# Shaping a minibinder for a Yersinia DUF3757 domain-containing protein

The target was a DUF3757 domain-containing protein from Yersinia.

Target sequence: MRKINLATVLPIILYSHLLSASVSHCPEPNEIDGVHGLGLYSTVNSEWLGVSQGAENHGKVSHFLGATYFPYHSNAETIGILSSCSYALESGTIDMHMKDYESMQNGGFFVSLMGHKPWVRTPSTLTGDKFVCQSDDVKYCTFDRLDYYQICQYQTEDNS

Starting minibinder: DIIEEIIKELKRFLEYYKKHGGKNLSEEIVEDIIMAFLIPVFAKYPGMTKDEFDYLLNEGKKIFKELQ

All structures and outcomes here were computed by a structure prediction model, and real binding may differ.

## The helices and the target's strands

The first trial combined F13V, L25K and A43V. The binder's Phe13 had rested on target Val51, Leu25 on target Leu38, and Ala43 on target Ile81 and Ser83. Predicted affinity was lower, and the model could no longer place the binder reliably. Shrinking one hydrophobic side chain, charging another and enlarging a third could each have been responsible.

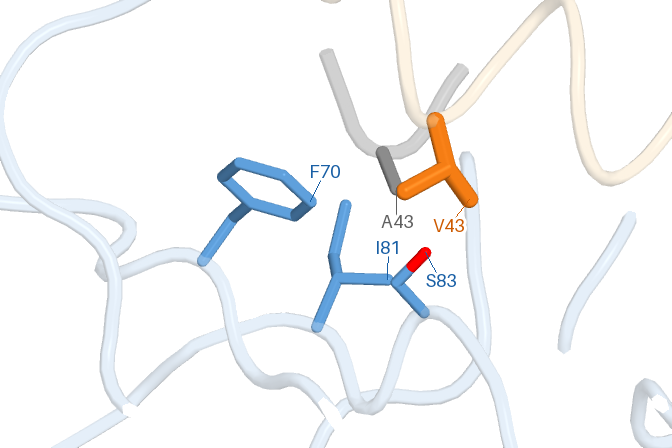
A43V beside target Phe70, Ile81 and Ser83, with the old side chain gray, the new one orange and target residues blue. Dashes in these pictures mark polar contacts in a single prediction; a bond that most other predictions lack is treated as absent in the text.

Trial 2 brought Y17K, I29E and A36V. Tyr17 of the binder had lain against target Val51, Ile29 had grazed target His36, Leu38 and Leu40, and Ala36 had sat on target Gly50 and Val51. This was a poorer predicted binder, with no dependable placement. A charge near the leucines or a branched side chain against the strand may have been unwelcome, but the changes could not be separated.

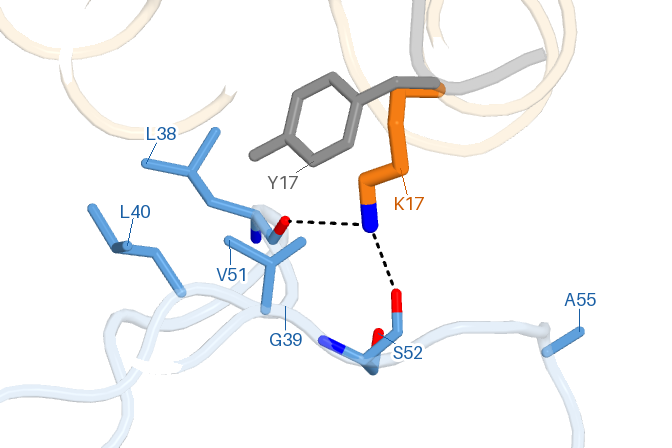
Y17K near target Leu38, Val51, Ser52 and Ala55.

Trial 3 tested K44R, in a binder loop where the lysine had leaned on target Phe70 and Leu126. The score was essentially unchanged. Arginine kept both partners, as might be expected of another long, positive side chain.

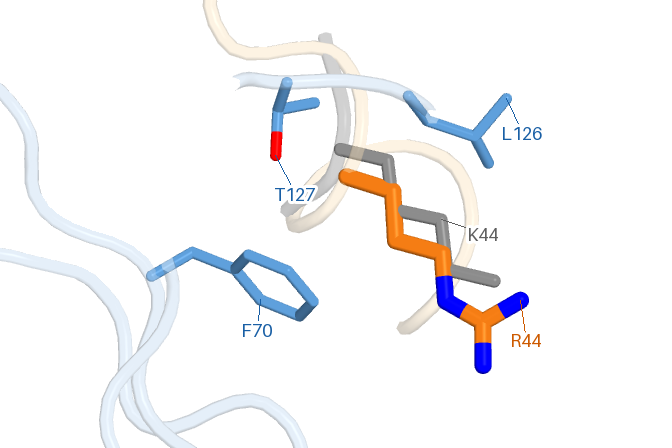
K44R with target Phe70, Leu126 and Thr127.

In trial 4, F42Y and K50H replaced binder residues that had touched target Gly107 and Gln105, respectively. Predicted affinity stayed about level. Tyr42 met target Ile81 and Gly108 and hydrogen-bonded to the Gly107 backbone, while His50 bonded to the backbone of target Met104 and Gly107. The new bonds may only have repaid the cost of displacing water.

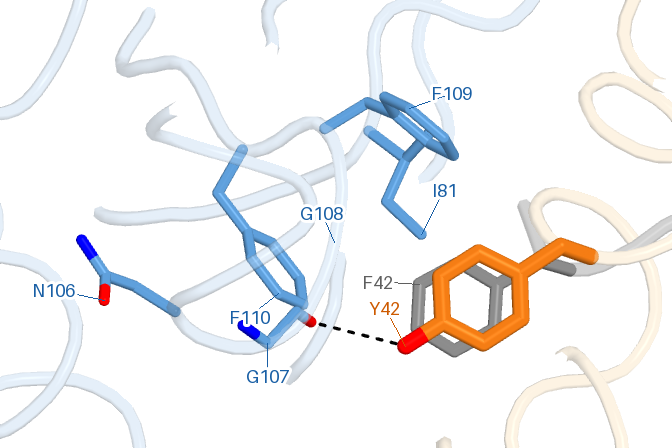
F42Y beside target Ile81, Gly107 and Gly108.

Trial 5 combined F13V, D32E and F53L. The binder's Phe13 had covered target Val51, Asp32 had touched target Leu49 and formed a salt bridge with Lys99, and Phe53 had rested on target Met104. The set was predicted to diminish binding, and the binder's position became uncertain. Both trials containing F13V had lost ground, suggesting that the ring mattered, although it was never changed alone.

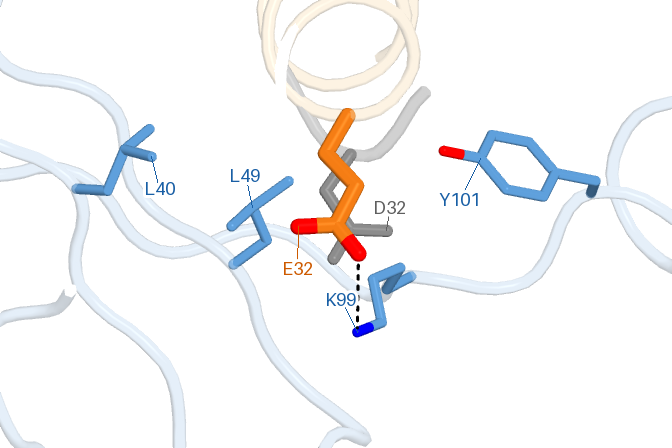
D32E among target Leu40, Leu49, Lys99 and Tyr101.

## Helix 1 and the loops at target Leu38 and Gly54

The starting design was still the parent sequence for trial 6, which made Y16E and G22F. Binder Tyr16 had lain on target Gly54, and Gly22 had only skimmed target Leu38. The result was superior by the score and became the parent sequence. Phe22 settled against Leu38, while Glu16 made only light contact with Gly54 and Ala55. Binder His20 gained a hydrogen bond to the Gly54 backbone and contact with target Glu56, and Tyr17 left Val51. Covering the leucine was a plausible benefit, though neither change was isolated.

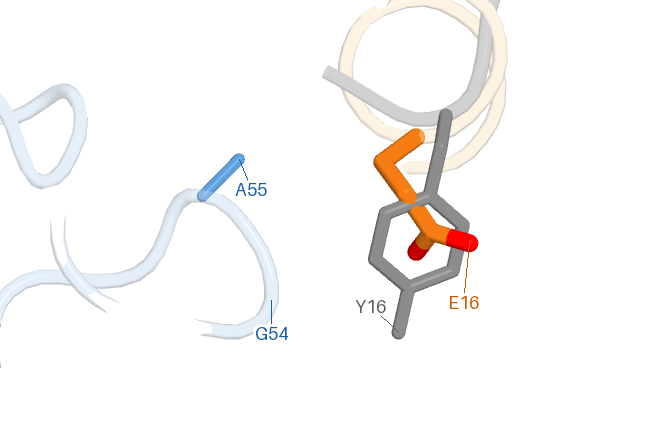
Y16E next to target Gly54 and Ala55.

Trial 7 made the single change Y17R, at a binder tyrosine that by then rested on target Ala55. Predicted affinity was higher, and Arg17 was carried forward. It hydrogen-bonded to the backbone of target Leu38, Ser52, Gln53 and Gly54, and lay against Leu38, Gly54 and Ala55. Arginine's flat tip can donate hydrogen bonds in several directions, which probably suited these loop carbonyls. Helix 2 of the binder also gained contacts with target His36, Leu38 and Leu49, while others lapsed, including His20's bond to Gly54.

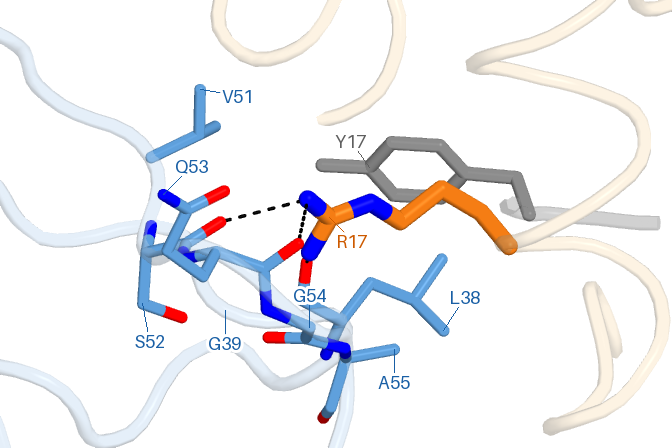
Y17R among target Leu38, Ser52, Gln53, Gly54 and Ala55.

Trial 8 introduced R17F, H20E and F53W. The binder's Arg17 had tied those loops together, His20 had touched target Ala55 and Glu56, and Phe53 had contacted target Met104. This design was far inferior by the score, and the binder shifted on the target. Phe17 reached Val51 without any of the hydrogen bonds, Glu20 only brushed Leu38 and Ala55, and Trp53 stayed on Met104. Losing arginine's bonds was a likely cause, perhaps compounded by an acid near Glu56.

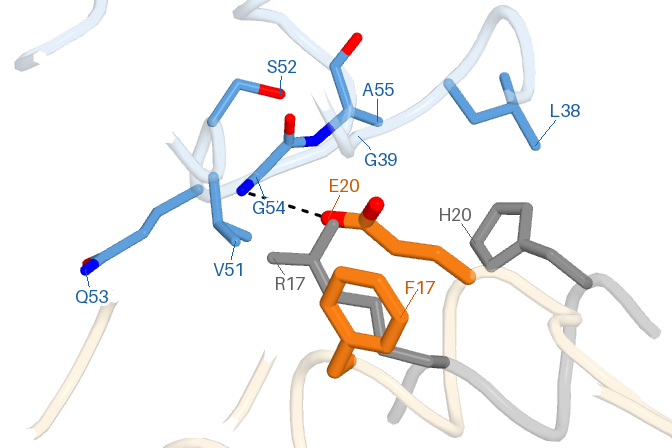
R17F and H20E near target Leu38, Val51, Gly54 and Ala55.

## Along helix 2 and the outer surface

F42K, in trial 9, replaced a binder ring that had been touching target Met104 and Gly108. There was no appreciable difference by the score. Lys42 merely grazed target Gly107, and binder Leu25 lost contact with target Leu38. The ring apparently contributed little.

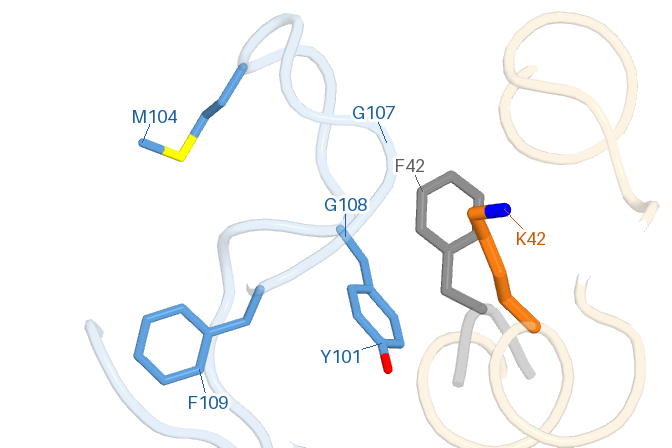
F42K near target Met104, Gly107 and Gly108.

Trial 10 combined E4M, E28K and I33L. Neither binder glutamate had held a lasting contact, whereas Ile33 had lain against target Leu38 and Leu40. Together the changes were predicted to boost binding, and all three entered the parent sequence. Lys28 formed a hydrogen bond to target Ser46, Leu33 stayed on Leu40, and Met4 remained clear of the target. Binder Ile29 and Asp32 lost contact with Leu40. The new bond was the most visible explanation, but its share was unknown.

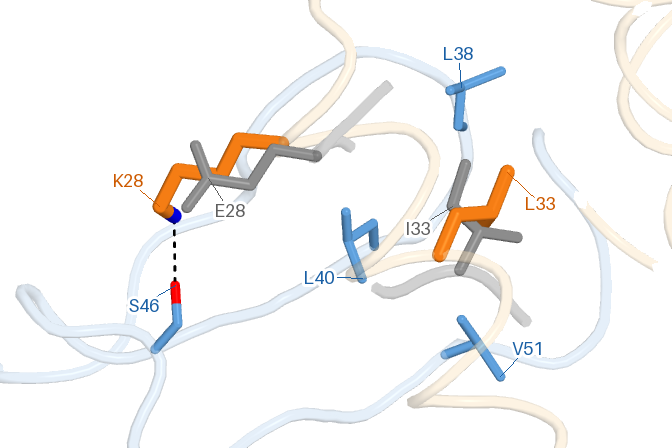
I33L and E28K with target Leu38, Leu40, Ser46 and Val51.

Trial 11 tested A36L, where the binder's alanine had fitted against target Leu49, Gly50 and Val51. Predicted affinity was much lower, and no trustworthy complex emerged. A glycine lets a helix approach a strand closely, so leucine probably had no room. The valine in trial 2 fitted the same reading.

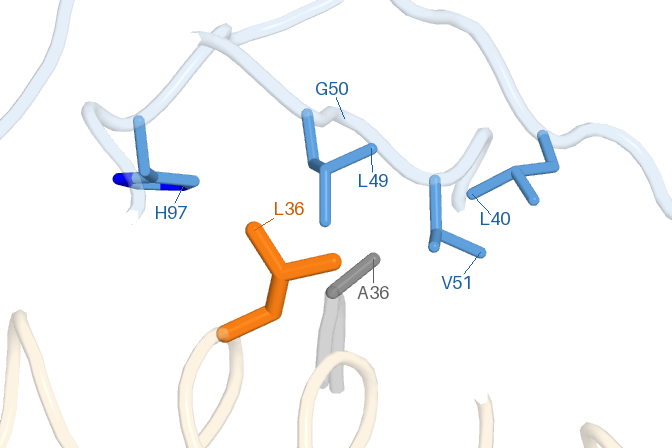
A36L facing target Leu49, Gly50, Val51 and His97.

In trial 12, K19E reversed the charge of a binder residue with no regular target partner. The variant was neither a better nor a poorer predicted binder. Glu19 also stayed out of the interface, which probably explained the tolerance. Small shifts elsewhere, including a hydrogen bond from binder Asp54 to target Tyr101, brought no net gain.

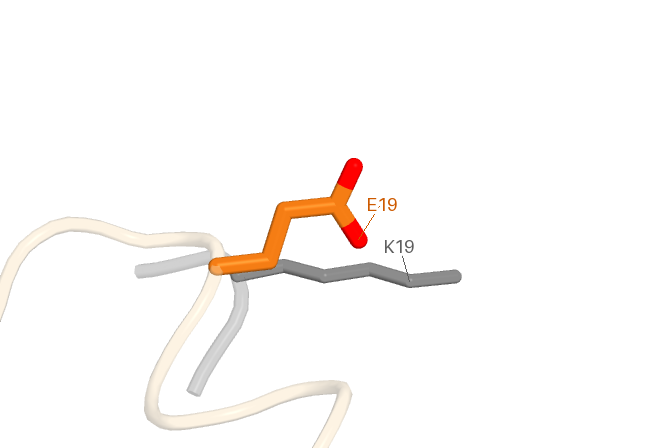
K19E, with no target residue close enough to be drawn.

Trial 13 paired F42K with A43S. In this parent sequence, Phe42 had touched target Met104 and Ala43 had just reached target Gly107. The pair was expected neither to help nor to hurt. Lys42 lay along Met104 and hydrogen-bonded to its backbone, while Ser43 remained marginal. This edge seemed to accept polar side chains without rewarding them.

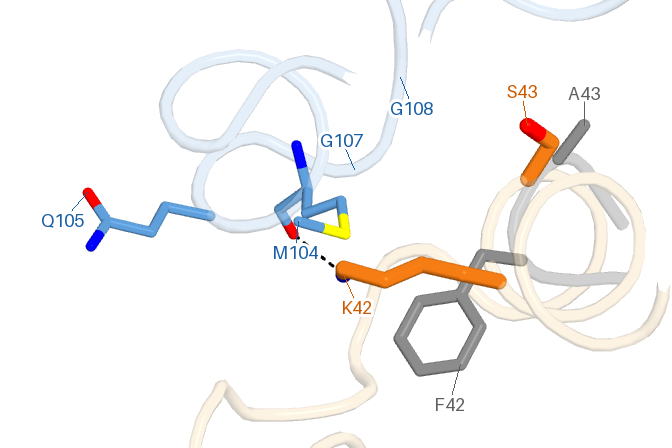
F42K and A43S beside target Met104, Gln105 and Gly107.

## The interface from target Leu38 to Gly107

Trial 14 made R17W, L33M and M48Y. Binder Arg17 had bonded to the backbone of target Leu38, Ser52 and Gly54, Leu33 had rested on target Leu40, and Met48 had skimmed target Gln105. The combination was predicted to diminish binding sharply. Trp17 kept only the bond to Leu38, though it still touched Ala55. Met33 and Tyr48 made only glancing contacts, and binder Asp32 lost a hydrogen bond to target Ser46. Tryptophan's lone donor probably could not replace arginine, although the other changes may have contributed.

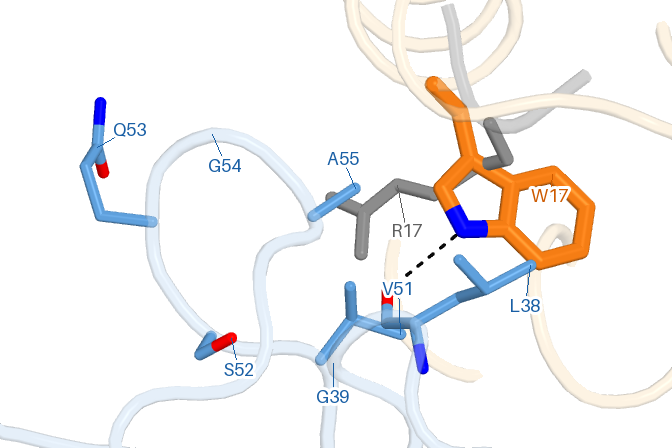
R17W among target Leu38, Ser52, Gly54 and Ala55.

E5A, in trial 15, trimmed a binder glutamate that had made no persistent contact. Predicted affinity hardly moved, and Ala5 likewise stayed away from the target. As in trial 12, binder Glu16 no longer sat close to target Glu56, so easing that pairing of like charges seemed to be worth little.

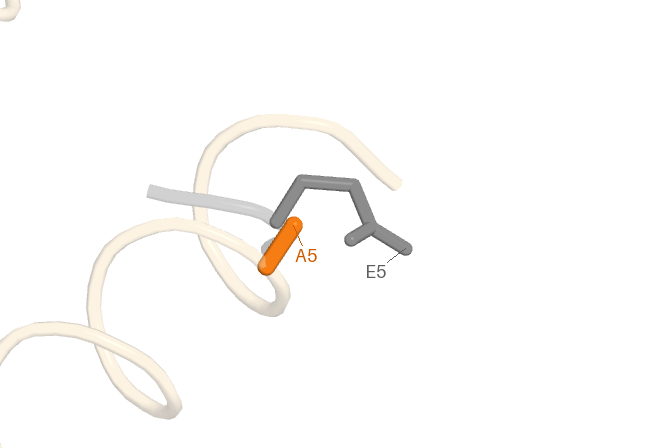
E5A, too far from the target for any of its residues to be drawn.

Trial 16 combined I39L, F42K and L56M. The binder's Ile39 had contacted target His97 and Lys99, Phe42 had touched target Met104, and Leu56 had lacked a stable partner. The design was comparable by the score. Leu39 added target Leu49, Lys42 again bonded to the Met104 backbone, and Met56 stayed uninvolved. Binder Phe22 lost target Leu38, so gains and losses may have cancelled.

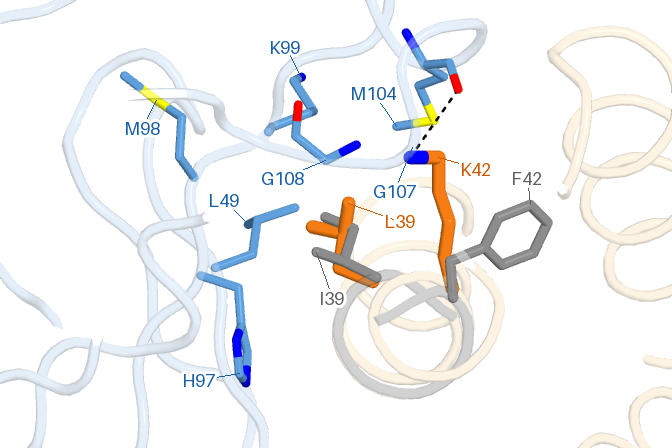
I39L and F42K with target Leu49, His97, Lys99, Met104 and Gly107.

Trial 17 grouped M35T, I39L and P40G. Binder Met35 had leaned on target Lys99, Ile39 on His97 and Lys99, and Pro40 on His97. This was a better predicted binder and became the parent sequence. Thr35 and Leu39 both reached target Leu49 while keeping their earlier partners, and Gly40 scarcely met His97. Binder Asp32 lost its salt bridge to Lys99 but regained target Leu40, while Ala43 and Pro46 settled on target Ser83 and Ile81. Smaller residues and the removal of a helical proline may have let helix 2 reseat itself. Since I39L had brought no gain in trial 16, its companions probably mattered.

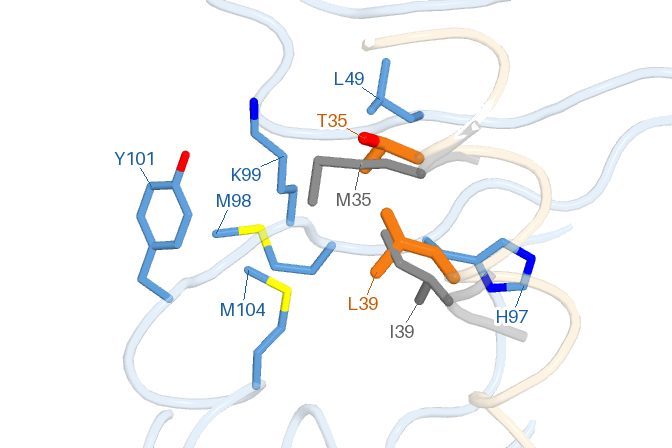
I39L and M35T against target Leu49, His97 and Lys99.

In trial 18 the changes were R17I and P46I. Binder Arg17 had bonded to the backbone of target Leu38 and Ser52 and touched Gly54 and Ala55, while Pro46 had rested on target Ile81. Predicted affinity was far lower. Ile17 retained only Ala55, whereas Ile46 preserved the Ile81 contact. This pointed again to the missing hydrogen bonds, though an effect on the loop's shape could not be excluded.

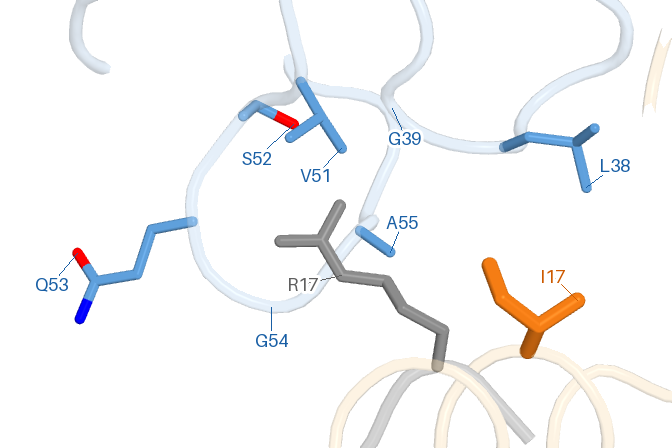
R17I near target Leu38, Ser52, Gly54 and Ala55.

Trial 19 paired H20K with F42K. The binder's His20 had touched target Ala55 and Glu56, while Phe42 no longer had a consistent partner. The score remained much the same. Lys20 kept Ala55 but made no salt bridge with Glu56, and Lys42 just brushed target Gly107. Both positions were probably too peripheral for the added charges to matter.

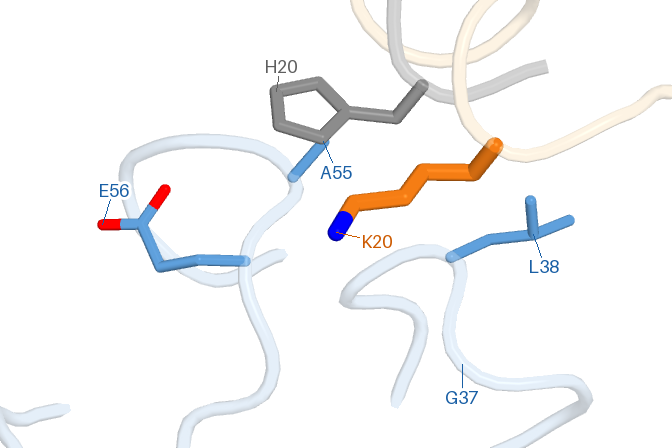
H20K beside target Leu38, Ala55 and Glu56.

## What this target wants from a binder

The best design came from trial 17 and carried E4M, Y16E, Y17R, G22F, E28K, I33L, M35T, I39L and P40G. It was far superior to the start by the score, with a confidently predicted interface.

Final sequence: DIIMEIIKELKRFLEERKKHGFKNLSEKIVEDLITAFLLGVFAKYPGMTKDEFDYLLNEGKKIFKELQ

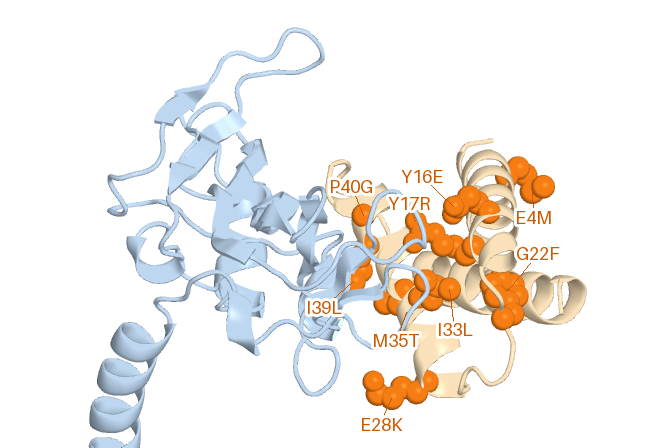
The final complex, with the target pale blue, the binder pale orange and side chains that differ from the start as orange spheres.

The predictions favored arginine at binder position 17, hydrogen-bonding to the backbone of target Leu38 and Ser52, and a small residue at 36, where alanine fitted against target Leu49 and Gly50. These positions had the clearest evidence, since each was changed alone.

Around them, the favored design used hydrophobic side chains: Phe13 on target Val51, Phe22 and Leu25 on Leu38, Ile29 on His36, Leu33 on Leu38 and Leu40, Leu39 on Leu49, His97 and Lys99, and Phe53 on Met104. Binder Lys28 and Asp32 supplied hydrogen bonds to target Ser46, and compact Thr35 and Gly40 accompanied the new seating of helix 2. Support for these came from grouped changes or contacts alone.

Binder positions 5, 19, 42 and 44 tolerated the replacements tried, and extra hydrogen bonds near target Met104 and Gly107 earned no predicted gain. The predictions argued most strongly against bulk at binder position 36 and aromatic or aliphatic replacements for Arg17, and more tentatively against shrinking Phe13 or placing charges against the target's Leu38 and Leu40 patch.